Minibinder variants against the H-NS C-terminal domain-containing protein

The target is the histone-like protein H-NS C-terminal domain-containing protein from Comamonadaceae.

Target sequence: MGIMAYTFEEIKKLEQKAAEAAQKLQEARQEFKSVSIVKVKEEIKLFGLSPLELFTRQEIESALDRAPKKQSSEKPKDDDAKPRVNVVIFRDPASGTEWNGKGPMIPKWLVALKQDGKLYKDFLVEGTKWNGKPEKAPHWVKALQEEGVSLS

Starting binder sequence: SMREINYLYDEIMDAPDSWMTPELERMFEETTLRMQEVYNENGGLSAGDIAIFAAELREILDRARANS

The two are predicted to dock like this:
């Protein structure tokens, strides 16, 4: 036993262990962050919270300005985790133009097709369903019902 | 921006039935119908249009939340 109890090799081994521990800690933090995001989203949905109740408008706008615009999908479960809501519900095969049904308004390209005498149902992706309340039916749902299409 | 419109629309769509009176449902339908009409006529919504429609949707959502 000497005053210098550690060899160079032992110091390198300790450095490697510290690096591995730091890596594991970083990975654990990222995993907990991911789990926490899911739980917070669930609580927001459960209690009907809005981002404006959690953050100021300015904080939300600053975050959006810094990040690239992206449509975050729900994290998939281990099953059929692709909710159809996040996928295309209208498609024009001639132009490749698509719409996912989100938002209050039928897009201009689809309205123009109807104005040309075509039917919205001709561009509806097969298997599209909607099972919300009639009082809150989006305009595309009402338009398809007027064309005689059942979406339930 | 349209992000705000889409956010408010989705929140009203997700609101529980007990929050939405027939008057609020009528206001919601009328606001979204006018929004569609302006969008079709102008090829989009101006910043002023977005602000007006966002304010209307926010009023509907605030009143719905007050019914909770």
């Amino acid at each position: 036993m000497g005053i210098m109890a550690y060899t160079f090799e032992e110091i390198k081994k300790l450095e490697q262990k510290a690096a591995e521990a730091a890596q594991k800690l970083q990975e654990a933090r990222q995993e907990f962050k991911s789990v926490s995001i899911v739980k917070v989203k669930e609580e927001i949905k459960l209690f009907g919270l809005s981002p404006l109740e959690l953050f100021t408008r300015q904080e939300i706008e600053s975050a959006l300005d810094r990040a690239p615009k992206k449509q975050s999908s729900e994290k998939p479960k281990d099953d059929d985790a692709k909710p159809r809501v996040n996928v295309v519900i209208f498609r024009d095969p001639a132009s490749g133009t698509e719409w996912n049904g989100k938002g209050p308004m039928i897009p201009k390209w689809l309205v123009a097709l109807k104005q040309d005498g075509k039917l919205y149902k001709d561009f509806l992706v097969e298997g599209t369903k909607w099972n919300g309340k009639p009082e809150k039916a989006p305009h595309w749902v009402k338009a398809l019902q007027e064309e005689g299409v059942s979406l339930s | 921006s349209m992000r705000e419109i889409n956010y408010l629309y989705d929140e009203i769509m997700d609101a529980p039935d007990s929050w939405m009176t027939p008057e609020l449902e009528r206001m919601f339908e009328e606001t979204t119908l006018r929004m569609q009409e302006v969008y079709n006529e102008n090829g989009g919504l101006s910043a002023g249009d977005i602000a007006i429609f966002a304010a209307e949707l926010r009023e509907i959502l605030d009143r719905a939340r007050a019914n909770s």

All structures and outcomes here are computed predictions, and none has been confirmed by experiment.

1. The E11T/M20F/N40A mutant is expected to bind the target about as well as the baseline, which is the starting design. Binder position 11 has no lasting contact as either Glu or Thr, and Phe20 only grazes target Lys136, as Met20 does. Ala40, in the second helix, gives up the contact Asn40 makes with target Val111. The binder also repositions, gaining hydrogen bonds to the backbone of target Gly103 and Pro104 while losing one to Lys136 and a salt bridge to Lys133. These changes may cancel out, and the baseline stays.

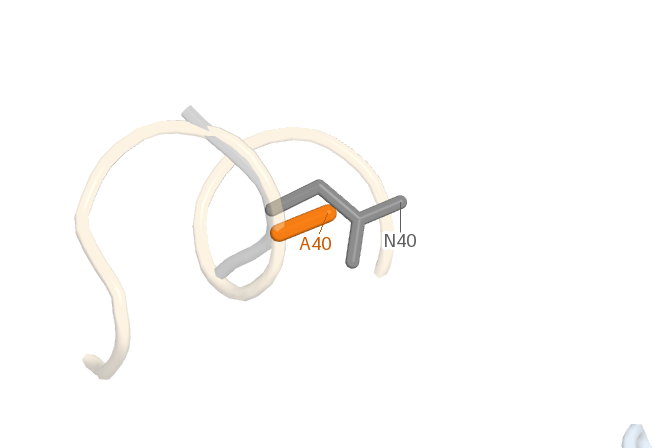
N40A, with the old binder overlaid on the new pose and no target residue near enough to draw; close-ups show the old side chain in gray, the new in orange and target residues in blue. Only one of the repeated predictions is pictured each time, with dashes for its possible hydrogen bonds; the description keeps to bonds found in a majority of the models.

2. E4D is predicted to make no difference to binding. It shortens an acidic side chain in the binder's first helix, and neither Glu4 nor Asp4 keeps in contact with the target. The pose moves, but the replacement is not kept.

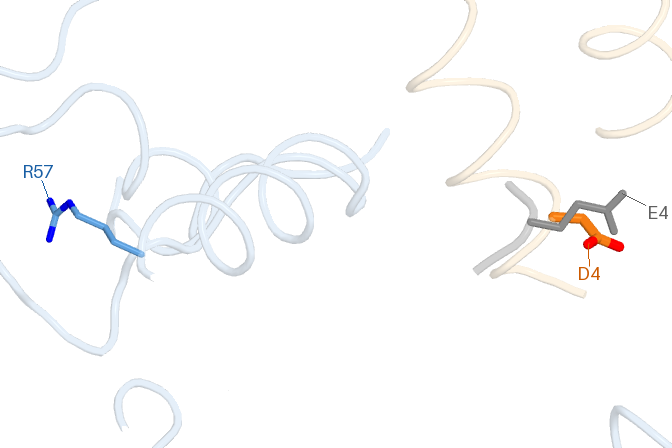
E4D, shown with target Arg57.

3. The Y7M variant is predicted to bind about as well as the baseline. Neither the ring of Tyr7 nor the flexible chain of Met7 settles against the target. Elsewhere, binder Asn40 loses touch with target Val111, at no apparent cost. Tyr7 stays.

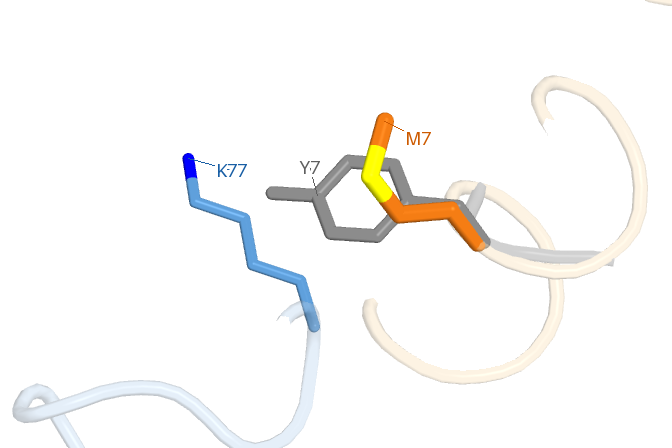
Y7M near target Lys77, with the old binder overlaid on the new pose.

4. For R3S/Y7H/Q36R, the predicted outcome is weaker engagement of the target. The mutant cannot be placed reliably, so only the old contacts offer clues. Binder Arg3 just brushes target Lys69, and Tyr7 has no stable partner. Gln36, in the second helix, lies against target Met105 and Ile106 and hydrogen-bonds to the Ile106 backbone. A longer, charged arginine may fit this largely nonpolar spot poorly, although its effect cannot be separated from the other replacements. None is kept.

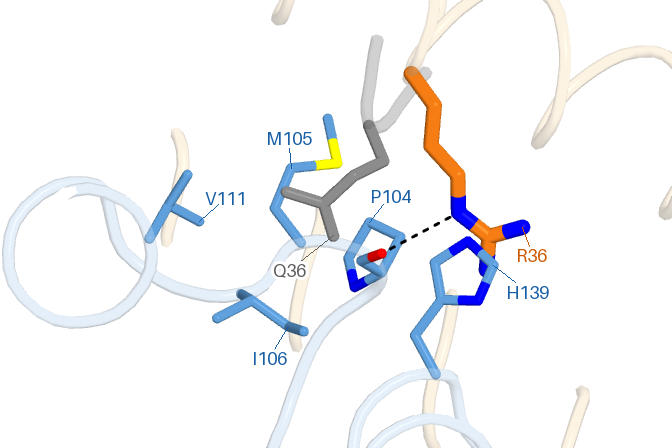
Q36R, shown with target Pro104, Met105, Ile106, Val111 and His139.

5. The R58F mutant is expected to bind just as the baseline does. The replacement trades a positive charge for an aromatic ring in the binder's third helix. The pose shifts, but neither side chain finds a steady partner on the target, and Arg58 stays.

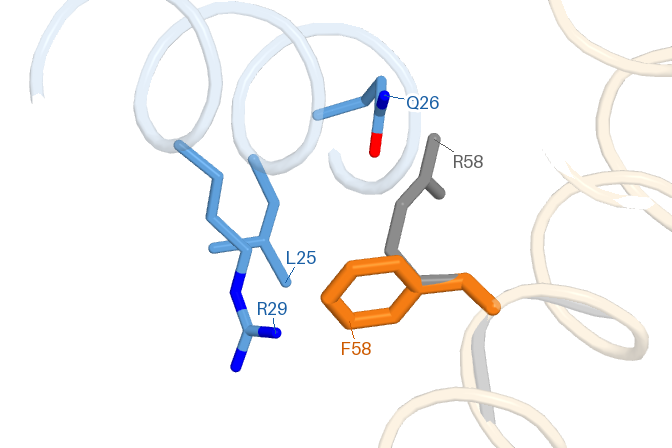
R58F with target Leu25, Gln26 and Arg29, the old binder overlaid on the new pose.

6. R3V/T32N/R58W is expected to make the binder hold the target less well. No dependable binding mode emerges for this mutant. In the baseline, Arg3 hardly reaches the target and Arg58 has no lasting contact, whereas Thr32 in the second helix rests against target His139 and hydrogen-bonds with it. Asparagine lacks threonine's methyl group and places its polar atoms farther out, which makes T32N a plausible but unproven cause. The baseline stands.

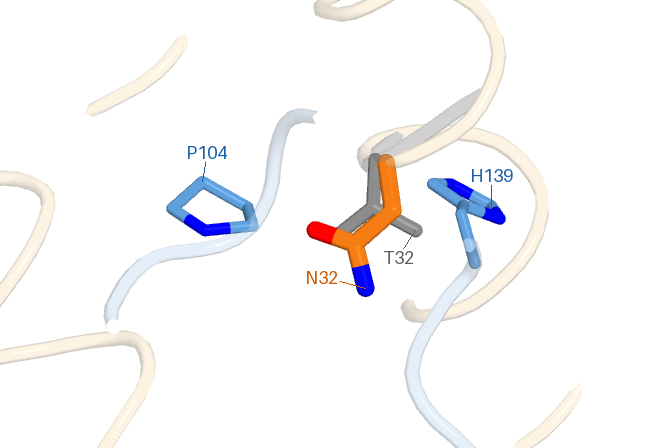
T32N with target Pro104 and His139, the variant overlaid on the earlier design's pose.

7. The Y39L variant is predicted to bind more avidly than the baseline. Tyr39, late in the binder's second helix, lies across target Met105, Pro107 and Lys108. Leu39 keeps Met105 and Lys108 but leaves Pro107, and the pose adjusts. No added contact explains the gain; perhaps a compact aliphatic side chain sits more comfortably against the methionine and the lysine's hydrocarbon stem than a rigid ring does. This mutant becomes the baseline.

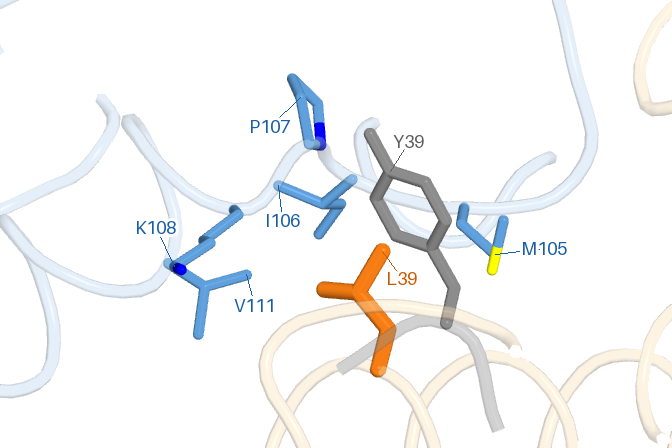
Y39L, shown with target Met105, Ile106, Pro107, Lys108 and Val111.

8. The predicted outcome of N40D is a large loss of binding. Binder Asn40 only skims target Val111 and Gln115 in this baseline, and Asp40 does the same in a shifted pose, so the contacts do not account for the size of the drop. Since the earlier mutant containing Ala40 is tolerated, the new charge is a likelier problem than the missing amide. A carboxylate is costly to shield from water beside a nonpolar residue such as valine. Asn40 stays.

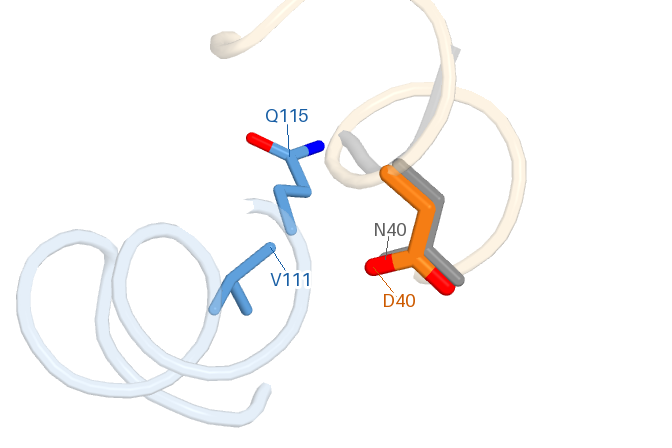
N40D with target Val111 and Gln115, the old binder overlaid on the new pose.

9. The R3Y/N6D/L33D mutant is expected to bind more avidly than the baseline. In the binder's first helix, position 3 has no steady contact before or after, and Asp6 brushes target Gly103 and Pro104 as Asn6 does. In the second helix, Leu33 only grazes target His139, whereas Asp33 hydrogen-bonds to it and forms a salt bridge with target Lys142. The pose shifts, and binder Thr32 no longer rests against His139. An acid suits this polar, basic patch, so L33D is the likeliest contributor, though it is not tested alone. All three replacements enter the baseline.

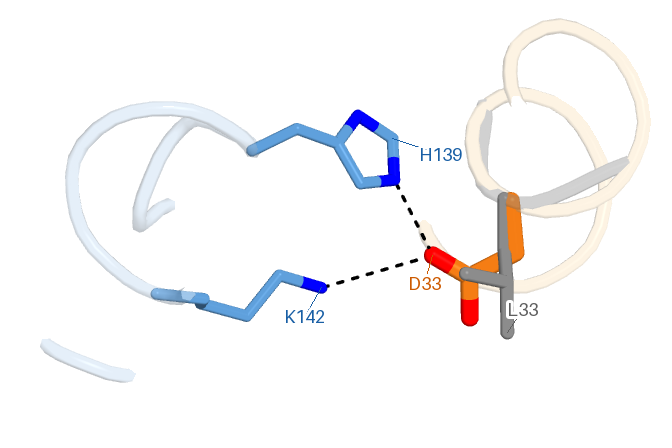
L33D with target His139 and Lys142, the old binder overlaid on the new pose.

10. E11H/E25S/N40Y is predicted to weaken binding. Binder position 11 stays clear of the target. Ser25 removes the close approach of like charges between binder Glu25 and target Glu135, but makes no contact of its own. Tyr40 keeps Asn40's contact with target Val111 and its backbone hydrogen bond to Gln115, and also leans on Gln115. Elsewhere, binder Gly43 gains a backbone hydrogen bond to target Lys108, while binder Asp17 comes close to Glu135. That new repulsion may offset the gains, but no single replacement can be blamed. None is kept.

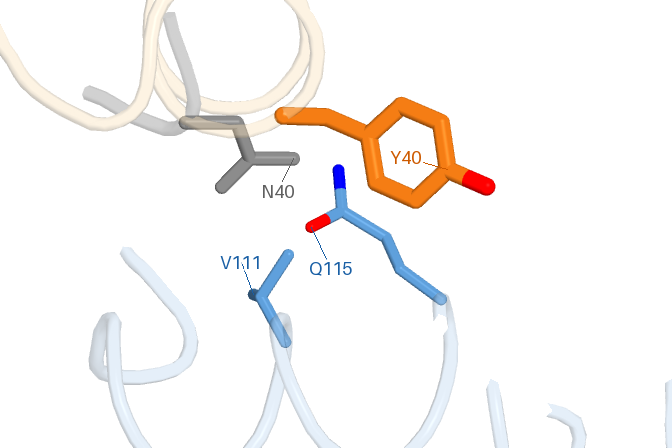
N40Y, shown with target Val111 and Gln115.

11. The L45M variant is predicted to bind less avidly than the baseline. Binder Leu45, in the loop after the second helix, sits against target Met105. Met45 does too, with a shift in pose, so the contacts alone do not explain the loss. Branched leucine may provide a firmer seat for Met105 than a flexible methionine can. Leu45 stays.

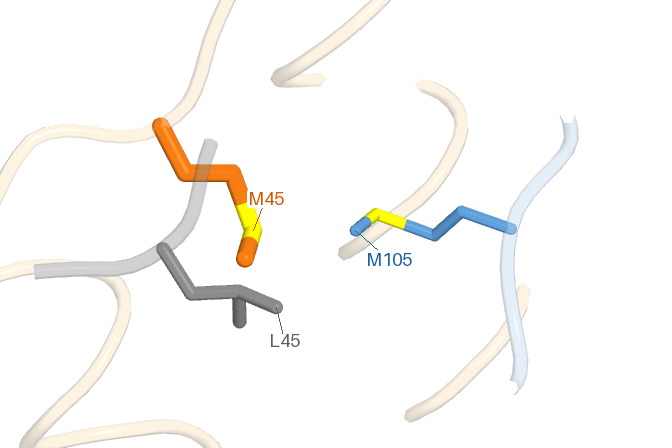
L45M, shown with target Met105.

12. For D6E, the computed outcome is a loss in target engagement. Binder Asp6 lightly touches target Gly103 and Pro104, and Glu6 fails to hold even that contact. The charge is unchanged, so length may be what matters: asparagine and aspartate both stay beside this loop, whereas the longer glutamate does not. So light a contact is only a partial explanation. Asp6 stays.

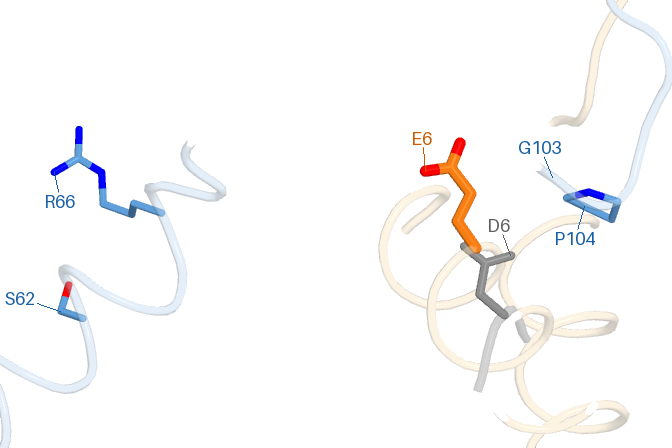
D6E, shown with target Ser62, Arg66, Gly103 and Pro104.

13. The I5M mutant is predicted to bind less avidly than the baseline. Ile5, in the binder's first helix, nestles against target Pro104. Met5 loses that contact and merely grazes target Met105 as the pose shifts. The compact, branched isoleucine probably matches the proline ring better than an unbranched chain does, and it is retained.

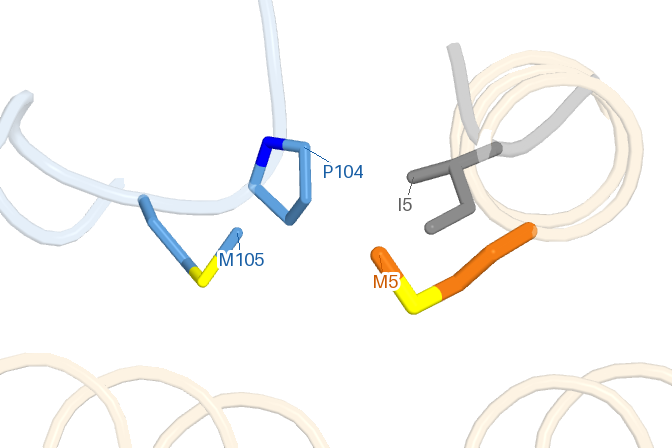
I5M, shown with target Pro104 and Met105.

14. E25L is expected to make the binder hold the target better. Glu25, in the second helix, puts a negative charge near target Glu135. Leu25 removes that repulsion and lies against both Glu135 and target Lys136, whose side chains have hydrocarbon stems that a leucine can cover. The earlier Ser25 also removes the charge, but makes no contact and comes in a mutant predicted to bind worse. This suggests that the added packing matters too, although the other replacements in that mutant blur the comparison. The E25L mutant becomes the baseline.

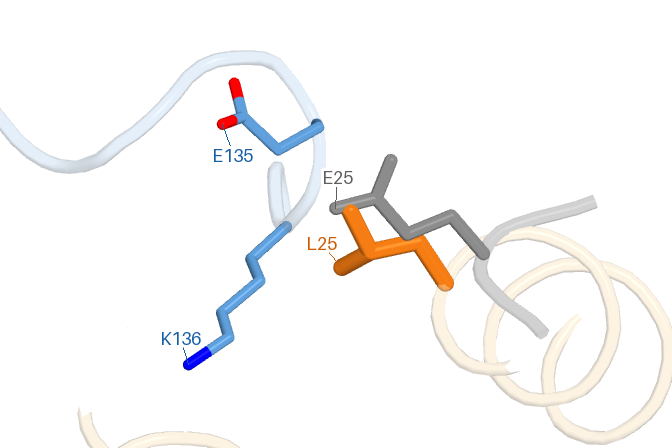
E25L, shown with target Glu135 and Lys136.

15. The S68N variant is expected to bind about as well as the baseline. Position 68 is the binder's C-terminus, and neither small polar side chain makes lasting contact with the target. The pose shifts, and Ser68 stays.

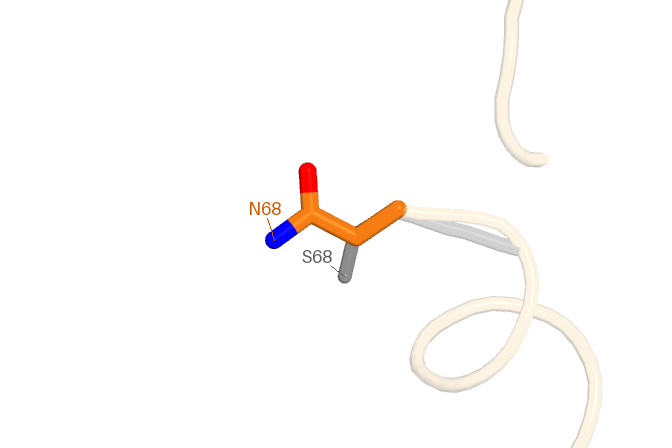
S68N, with the old binder overlaid on the new pose and no target residue near enough to draw.

16. The predicted outcome of Y9I is a large loss of binding. Tyr9, in the binder's first helix, covers target Gly103 and Pro104, and with Ile9 the complex can no longer be modelled with confidence. Glycine leaves the backbone exposed and proline presents a ring, so together they offer a good surface for a flat aromatic group. Isoleucine probably lacks the reach and shape to cover it. Tyr9 stays.

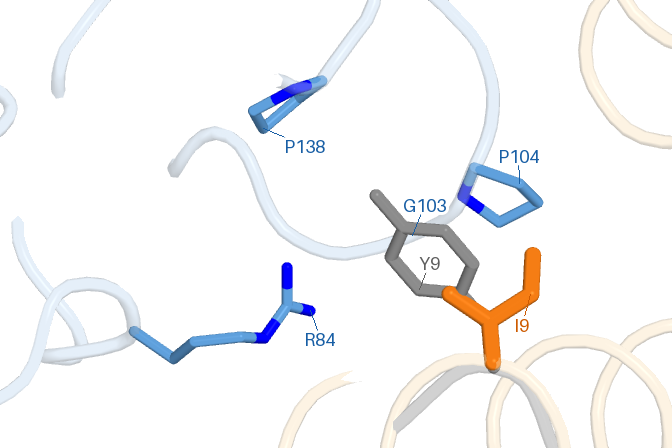
Y9I with target Arg84, Gly103, Pro104 and Pro138, the variant overlaid on the earlier design's pose.

The best design overall is the baseline set by mutant 14, which carries R3Y/N6D/E25L/L33D/Y39L. It is predicted to bind far better than the starting design, and its interface is modelled with confidence.

Final binder sequence: SMYEIDYLYDEIMDAPDSWMTPELLRMFEETTDRMQEVLNENGGLSAGDIAIFAAELREILDRARANS

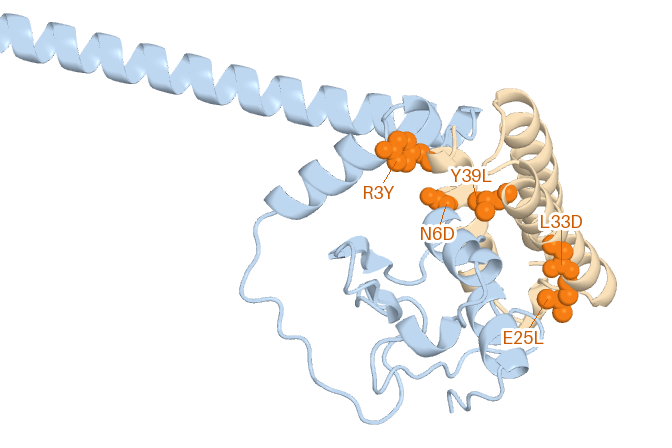
The whole final complex, with the target in pale blue, the binder in pale orange and the side chains that differ from the start as orange spheres.

The predictions favor a binder that surrounds the target loop from Gly103 to Ile106 with well-fitted, mostly nonpolar side chains. Binder Tyr9 covers Gly103 and Pro104, with Ile5 and Met35 also against Pro104, while Met2, Met35, Gln36, Leu39 and Leu45 gather around Met105. Shape counts as well as hydrophobicity: the predictions prefer tyrosine to isoleucine at position 9, branched side chains to methionine at 5 and 45, leucine to tyrosine at 39, and aspartate to glutamate at 6. Binder Gln36 adds a hydrogen bond to the backbone of target Ile106, and neutral Asn40 sits by target Val111 and Gln115.

Along the target stretch from Lys133 to Lys142, the predictions favor acids facing Lys133 and Lys142, supplied by binder Asp17, Glu29 and Asp33, with Asp33 also hydrogen-bonding to His139. Beside target Glu135 they favor a nonpolar residue, Leu25, while the backbone of binder residues 12, 13 and 15 holds target Lys136. They argue most strongly against an aspartate at position 40 and against trading the ring at 9 for isoleucine. An acid close to target Glu135 is also best avoided and, less certainly, so are Arg36 and Asn32. The single replacements tried at binder positions 4, 7, 58 and 68, which make no steady contact, offer no predicted gain.